Researcher: The target is a polymerase beta nucleotidyltransferase domain-containing protein from the Parcubacteria group: MFAEEMKLKIAEIAEKHGLDLVVLFGSSARGTHRAGSDIDIAVFSKHLADISLVAEEIASAIGRNDVEVADLSHASSYLMRAVAEDGIVLFESQNDFFEEWKIYARNVWFDTARLRARQKHALKSWARNYETKNA

The starting design is a 71-residue minibinder: SYSLKQIAVLLMMPITEMAKEYIKDEKKKEETMDLAKSLAKKVKRAESEAELKKYLTKLVAIFLKLVRANQ

Here is the predicted structure of the unmutated complex.
């Protein structure tokens, strides 16, 4: 849950660093956050910001030390899918920026399906071998 | 070639996907994802091979259980 004041601070950080998107995702966005779970924030910028500084400033604005910030510019298809499915916009630089980004994320998901299937197959084989060796 | 800690990260991706797709009970789904995330964190922090394998083996078991449930 993000108060109006907190969203204003996040907007100031986003404008300072040239972010186009700040999105809450994961268990906090789903309403299933449990004690000890991190707060997951995703950010997007066409011009790479200092992600570490952005993360520090966002954590300060939220008043928490358990915030993890992910850079959507360098995200895996799995991370993009998770943000697209569960994400709640905290800041967007233009109306409908997140909706347009979700269309892009959906296309990446479909375009990477064969690669993800190959990776999953390899992990199954590795995992079975690991289980045999360590049973 | 991937290290065992890197494998734990890679396993989280299909575990999350399969849990969301195949586990219908919302409570059990969240418990499975939380447990897997906790185990992956412990693998990341592990300071010995014994500690690493202790948690990685449990994470692999979750993965294979989900794989088998889908077959």
């Amino acid at each position: 849950m993000f108060a109006e004041e907190m969203k204003l601070k996040i907007a100031e950080i986003a404008e300072k660093h040239g972010l186009d998107l700040v999105v809450l995702f994961g268990s906090s966005a789903r309403g299933t956050h449990r004690a000890g779970s991190d707060i997951d924030i995703a950010v997007f910028s066409k011009h790479l910001a200092d992600i570490s500084l952005v993360a520090e400033e966002i954590a300060s604005a939220i008043g928490r030390n358990d915030v993890e910030v992910a850079d959507l510019s360098h995200a895996s298809s799995y991370l993009m899918r998770a943000v697209a499915e569960d994400g709640i916009v905290l800041f967007e630089s233009q109306n409908d920026f997140f909706e347009e980004w979700k269309i892009y994320a959906r296309n990446v998901w479909f375009d990477t399906a064969r690669l993800r299937a190959r990776q999953k197959h390899a992990l199954k084989s590795w995992a079975r071998n690991y289980e045999t060796k360590n049973a | 070639s991937y290290s065992l800690k890197q494998i734990a990260v890679l396993l989280m991706m299909p575990i999350t996907e399969m849990a969301k797709e195949y586990i219908k009970d919302e409570k059990k789904k969240e418990e499975t994802m939380d447990l897997a995330k906790s185990l992956a964190k412990k693998v990341k922090r592990a300071e010995s091979e014994a500690e690493l394998k202790k948690y990685l083996t449990k994470l692999v078991a979750i993965f294979l259980k989900l794989v088998r449930a889908n077959q």

How does it sit?

Modeller: Every structure and outcome here is computed, not measured, with effects judged by comparing predicted interfaces. The binder's first and third helices lay mostly hydrophobic side chains along the target helix bearing Leu123, Trp126 and Tyr130, and the first also reaches target Tyr78. The second forms salt bridges with target Arg30, Arg34, Asp38 and Asp40.

Researcher: What does the replacement Leu4Asp do?

Modeller: Predicted binding is essentially unchanged. Leucine rests against target Trp126 and aspartate only grazes it, so that contact seems dispensable. The starting design remains the incumbent, the best so far.

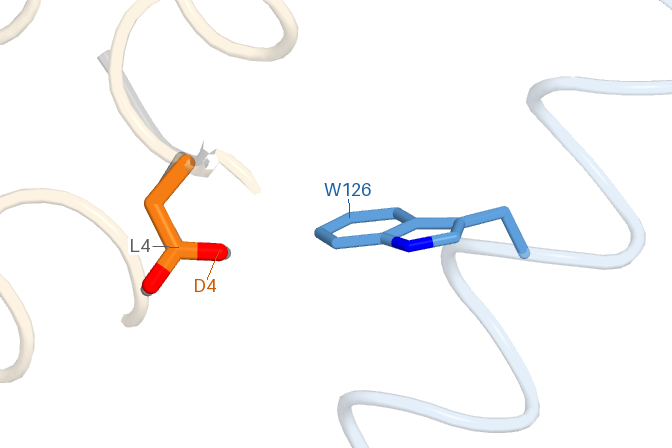
Leu4Asp beside target Trp126, with the old side chain gray, the new orange and target residues blue. These views use one predicted model apiece and draw its polar contacts as dashes; the discussion ignores those that don't recur across predictions.

Researcher: And Leu4Val with Met33Arg?

Modeller: This candidate is a better predicted binder and becomes the incumbent. Val4 has no lasting target contact. Where Met33 hardly reaches target Arg30, Arg33 lies against it despite their like charges and forms a salt bridge with target Asp86, which binder Lys20 lets go. Binder Glu17 also pairs with target Arg81. Arg33 plausibly helps, but neither replacement is isolated.

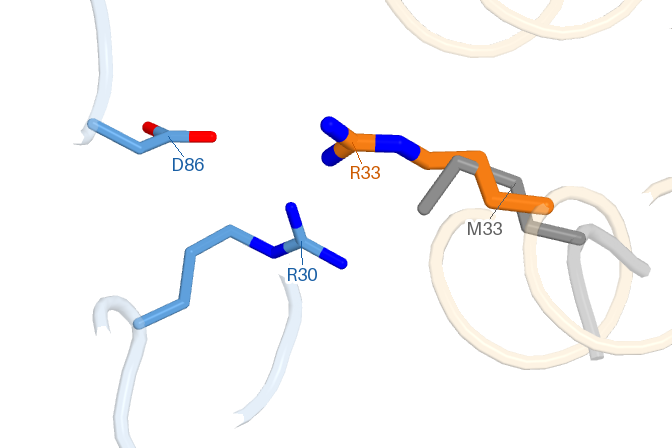
Met33Arg with target Arg30 and Asp86.

Researcher: What about Arg33Trp with Thr57Val?

Modeller: It scores below the incumbent. Tryptophan still touches target Arg30 but loses the bridge to Asp86. Valine lacks the hydroxyl with which Thr57 hydrogen-bonds to target Tyr130. Either polar loss could be responsible.

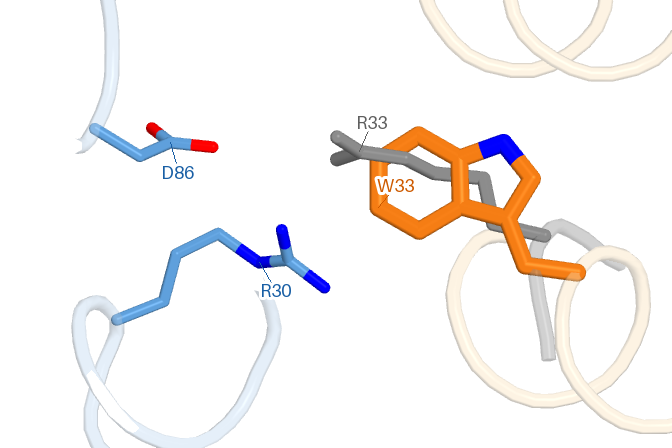
Arg33Trp with target Arg30 and Asp86.

Researcher: How do Met13Phe and Pro14Ser fare together?

Modeller: Predicted binding is stronger, so both are carried forward. Met13 touches target Tyr78, while the broader phenylalanine ring covers Leu79 too. Ser14 gives up proline's contact with Tyr78 and only brushes target Leu123, and binder Tyr2 gains a hydrogen bond to target Gln119. Wider hydrophobic coverage may help, as may removing a proline from a helix.

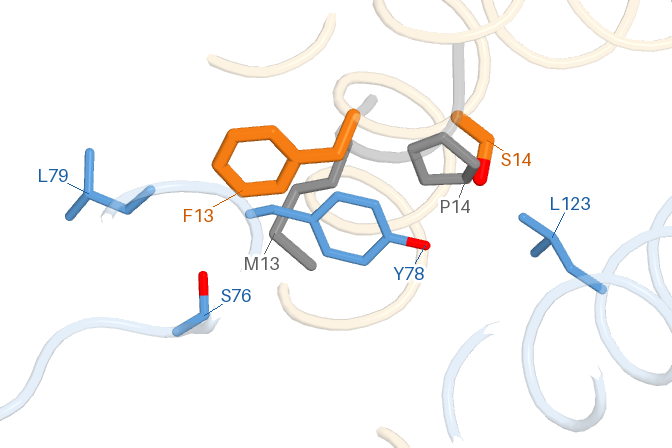
Met13Phe and Pro14Ser with target Ser76, Tyr78, Leu79 and Leu123.

Researcher: What happens with Val67Glu?

Modeller: It scores level with the incumbent and is not kept. Glutamate retains valine's contact with target Lys124 and adds salt bridges to it and Arg128, while binder Met18 leaves target Lys120. The bridges may only repay the cost of stripping water from the charges.

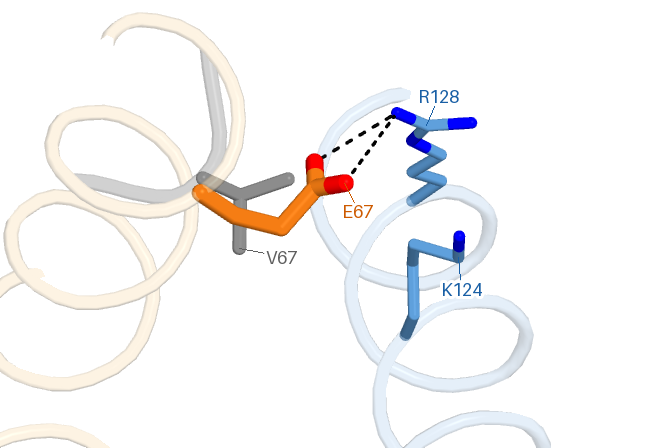
Val67Glu with target Lys124 and Arg128.

Researcher: Next, Phe13Leu with Leu56Lys?

Modeller: The pair is inferior by the score. Leu13 holds target Tyr78 but no longer reaches Leu79. Lys56 meets target Trp126 and Tyr130 as leucine does, though it brings a charge to an aromatic patch. Lost coverage or that charge might account for the drop.

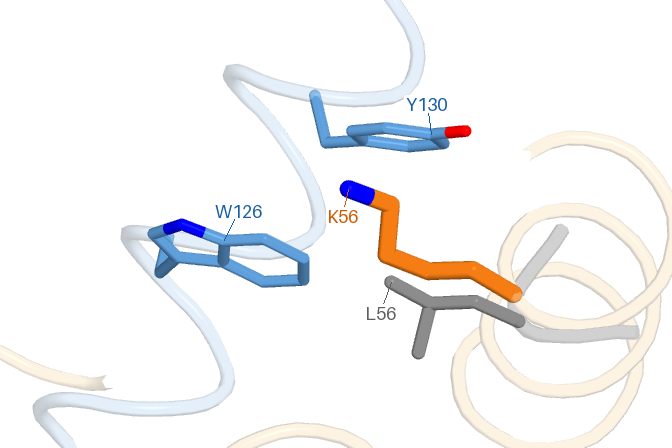
Leu56Lys with target Trp126 and Tyr130.

Researcher: And Phe63Val with Leu64His?

Modeller: By the model, this candidate is far less likely to bind. Phe63 spans target Leu123, Lys124 and Ala127, whereas valine engages none of them steadily. His64 hydrogen-bonds to target Glu131 and the Ala127 backbone but loses leucine's contact with Arg128. The new bonds apparently cannot make up for the missing hydrophobic packing.

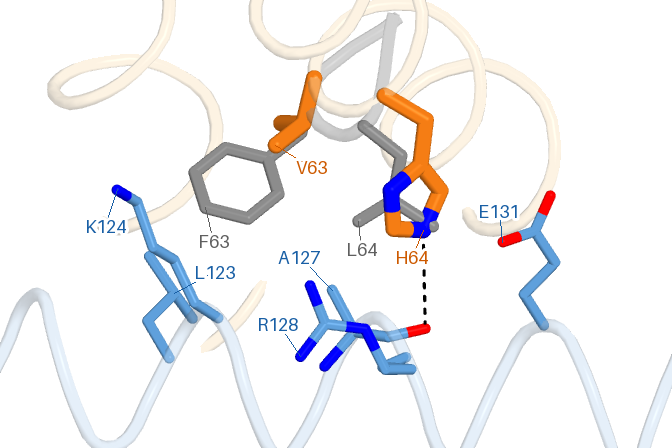
Phe63Val and Leu64His with target Leu123, Lys124, Ala127, Arg128 and Glu131.

Researcher: What do Phe13Tyr and Arg33Asp give?

Modeller: A poorer predicted binder. Tyrosine keeps phenylalanine's contacts with target Tyr78 and Leu79. Aspartate scarcely meets target Arg30 and cannot pair with the similarly charged Asp86. That points to position 33, although a cost from tyrosine's hydroxyl cannot be excluded.

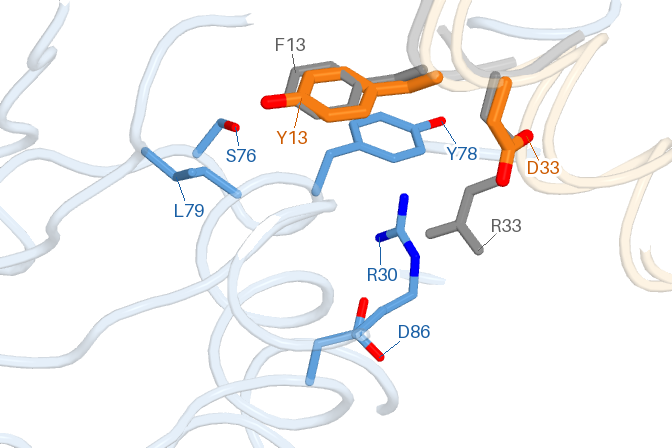
Phe13Tyr and Arg33Asp with target Arg30, Ser76, Tyr78, Leu79 and Asp86.

Researcher: How about Glu17Ala with Glu30Asn?

Modeller: Predicted binding is much weaker. Glu17 lies against target Tyr78 and Trp109 and pairs with Arg81; alanine keeps only a faint touch on Tyr78. Binder Glu30 bridges to target Arg30 and hydrogen-bonds to Thr32, while asparagine manages just a hydrogen bond to Arg30. Length and negative charge probably suit these arginine-bearing sites, but the replacements' separate costs are unknown.

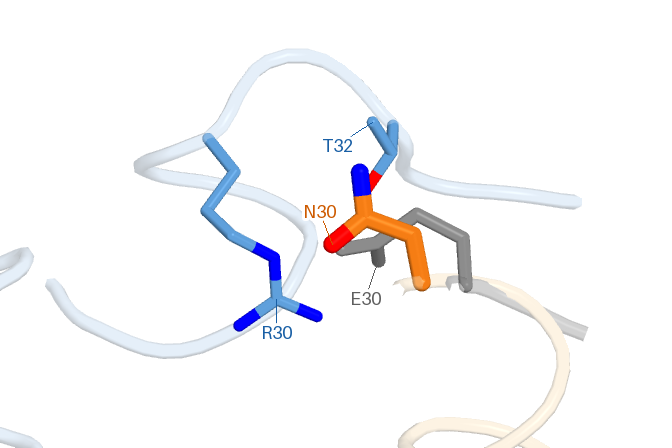
Glu30Asn with target Arg30 and Thr32.

Researcher: And Leu11Met with Gln71Glu?

Modeller: The score hardly moves, and the incumbent stays. Met11 extends leucine's contact with target Leu123 to Trp126, but binder Val60 loses that same tryptophan. Glu71 turns a glancing contact with target Arg128 into a salt bridge, perhaps worth little at the binder's flexible end.

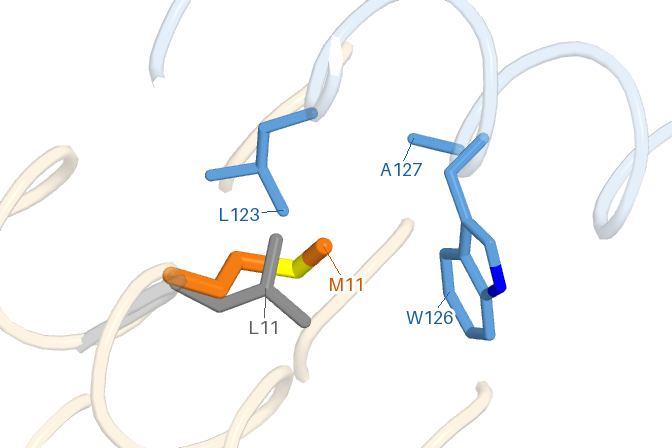
Leu11Met with target Leu123, Trp126 and Ala127.

Researcher: What does Leu56Met do alone?

Modeller: Predicted binding stays about the same, so leucine remains. Methionine, also hydrophobic, meets the same target rings, Trp126 and Tyr130. Binder Thr57 and Lys53 lose hydrogen bonds to target Tyr130 and Asn134, and binder Val60 leaves Trp126, without evident cost.

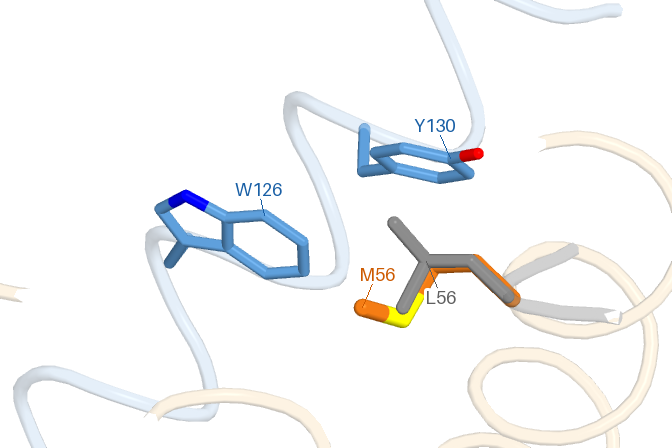
Leu56Met with target Trp126 and Tyr130.

Researcher: What about Ile7Ala with Phe63Leu?

Modeller: This candidate scores below the incumbent. Ala7, though smaller than isoleucine, still touches target Trp126. Leu63 keeps target Leu123 but loses Lys124 and Ala127. As with valine there, a smaller side chain covers less, suggesting the site wants phenylalanine's breadth, although Ala7 may share the blame.

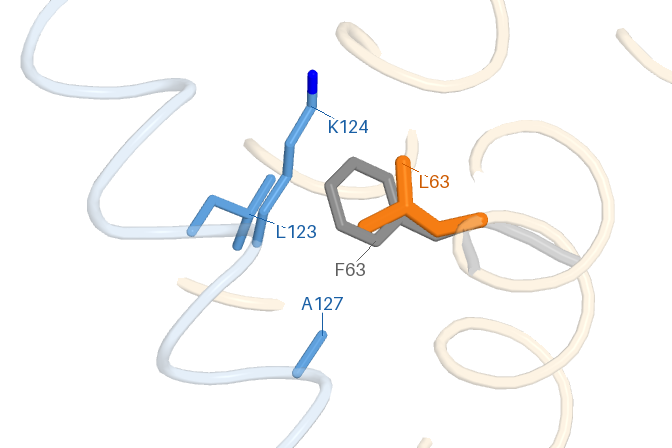
Phe63Leu with target Leu123, Lys124 and Ala127.

Researcher: And Arg68Asp?

Modeller: It is far inferior by the score. Arg68 forms a salt bridge with target Glu131. With aspartate, the binder adopts a different pose, and Asp68 pairs with target Lys124. Reversing the charge beside Glu131 probably removes an anchor for the original arrangement.

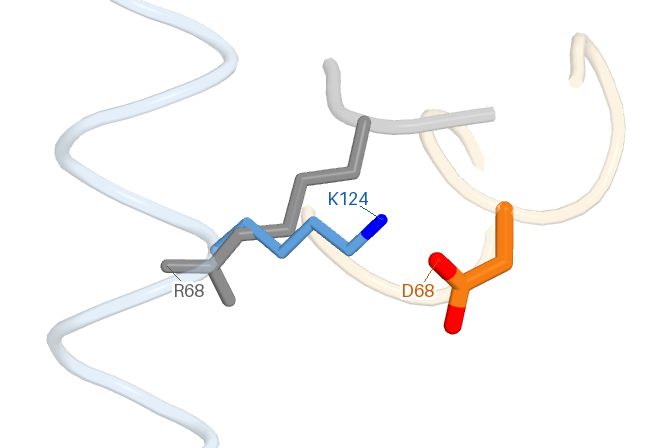
Arg68Asp with target Lys124, the old binder laid onto the new pose.

Researcher: How does Lys37Leu fare?

Modeller: The model makes it less likely to bind. Lysine pairs with target Asp40, which the uncharged leucine only skims. New bridges from binder Asp34 to target Arg30 and binder Arg45 to target Asp38 do not appear to compensate.

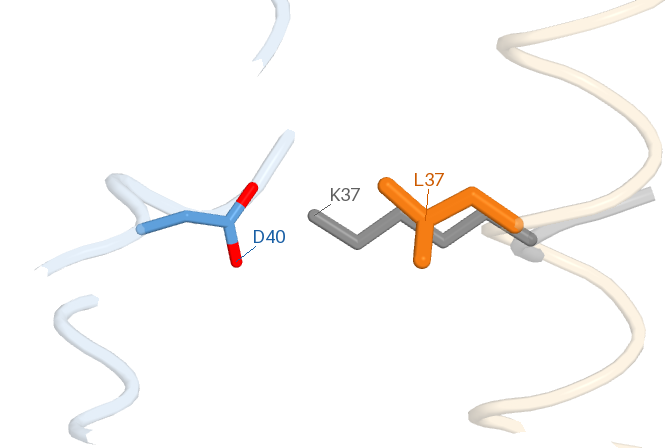
Lys37Leu with target Asp40.

Researcher: And Lys37Tyr with Leu56Ile?

Modeller: Predicted binding is weaker. Tyrosine also forfeits the bridge to target Asp40, consistent with that site favoring a positive charge. Ile56 keeps target Tyr130 but loses Trp126, so its branching near the backbone may add a cost.

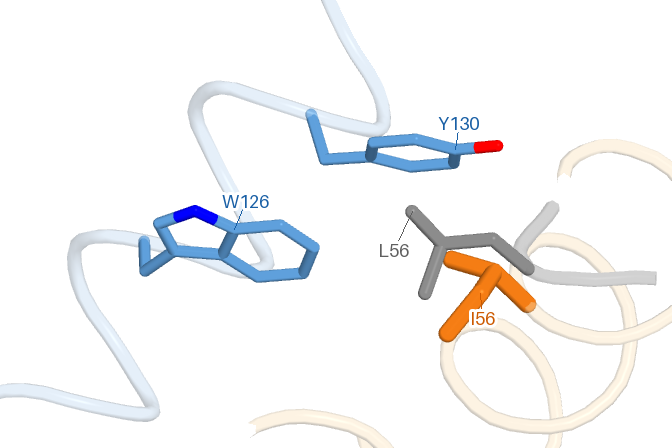
Leu56Ile with target Trp126 and Tyr130.

Researcher: What does Ser14Val do?

Modeller: It is superior by the score and becomes the incumbent. Serine only brushes target Leu123, whereas valine nestles among Tyr78, Lys120 and Leu123. Its methyl groups probably fill a hydrophobic space that serine leaves open. Binder Arg45 also gains a bridge to target Glu68.

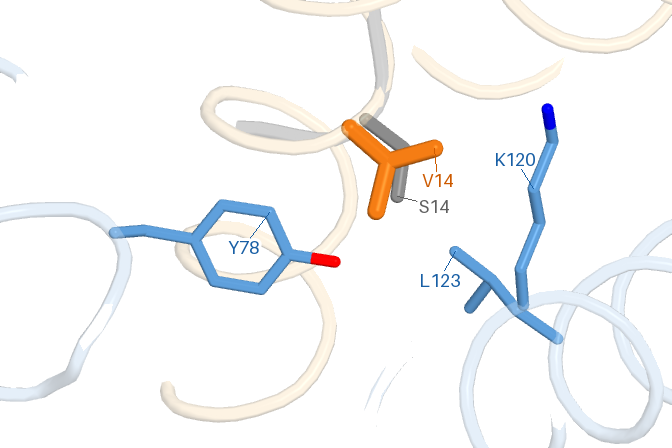
Ser14Val with target Tyr78, Lys120 and Leu123.

Researcher: Which design is best overall?

Modeller: That one, carrying Leu4Val, Met13Phe, Pro14Val and Met33Arg relative to the start. It is a far better predicted binder, with a confidently modelled interface: SYSVKQIAVLLMFVITEMAKEYIKDEKKKEETRDLAKSLAKKVKRAESEAELKKYLTKLVAIFLKLVRANQ

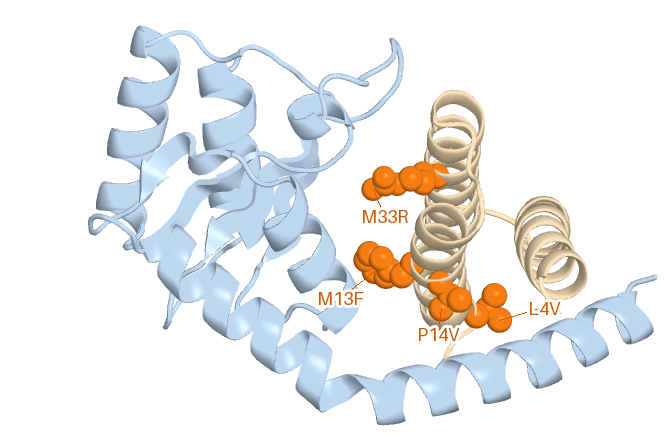
The final complex, target pale blue and binder pale orange, with side chains that differ from the start as orange spheres.

Researcher: What does this target want from a binder?

Modeller: The predictions favor hydrophobic coverage flanked by matched charges. Binder Phe13 covers target Tyr78 and Leu79, Val14 fits between Tyr78 and Leu123, and Phe63 and Leu64 lie around target Ala127. Leucine or methionine suits binder position 56, against target Trp126 and Tyr130.

Among charges, the clearest preferences are binder Lys37 facing target Asp40 and binder Arg68 facing target Glu131. Paired replacements also support binder Arg33 at target Asp86, and binder Glu17 and Glu30 at target Arg81 and Arg30 respectively.

The predictions argue against shrinking the binder's phenylalanines, though that evidence also comes from pairs, and against removing or reversing those charges. Extra salt bridges from binder positions 67 and 71 bring no evident gain, and position 4 appears to need no target contact.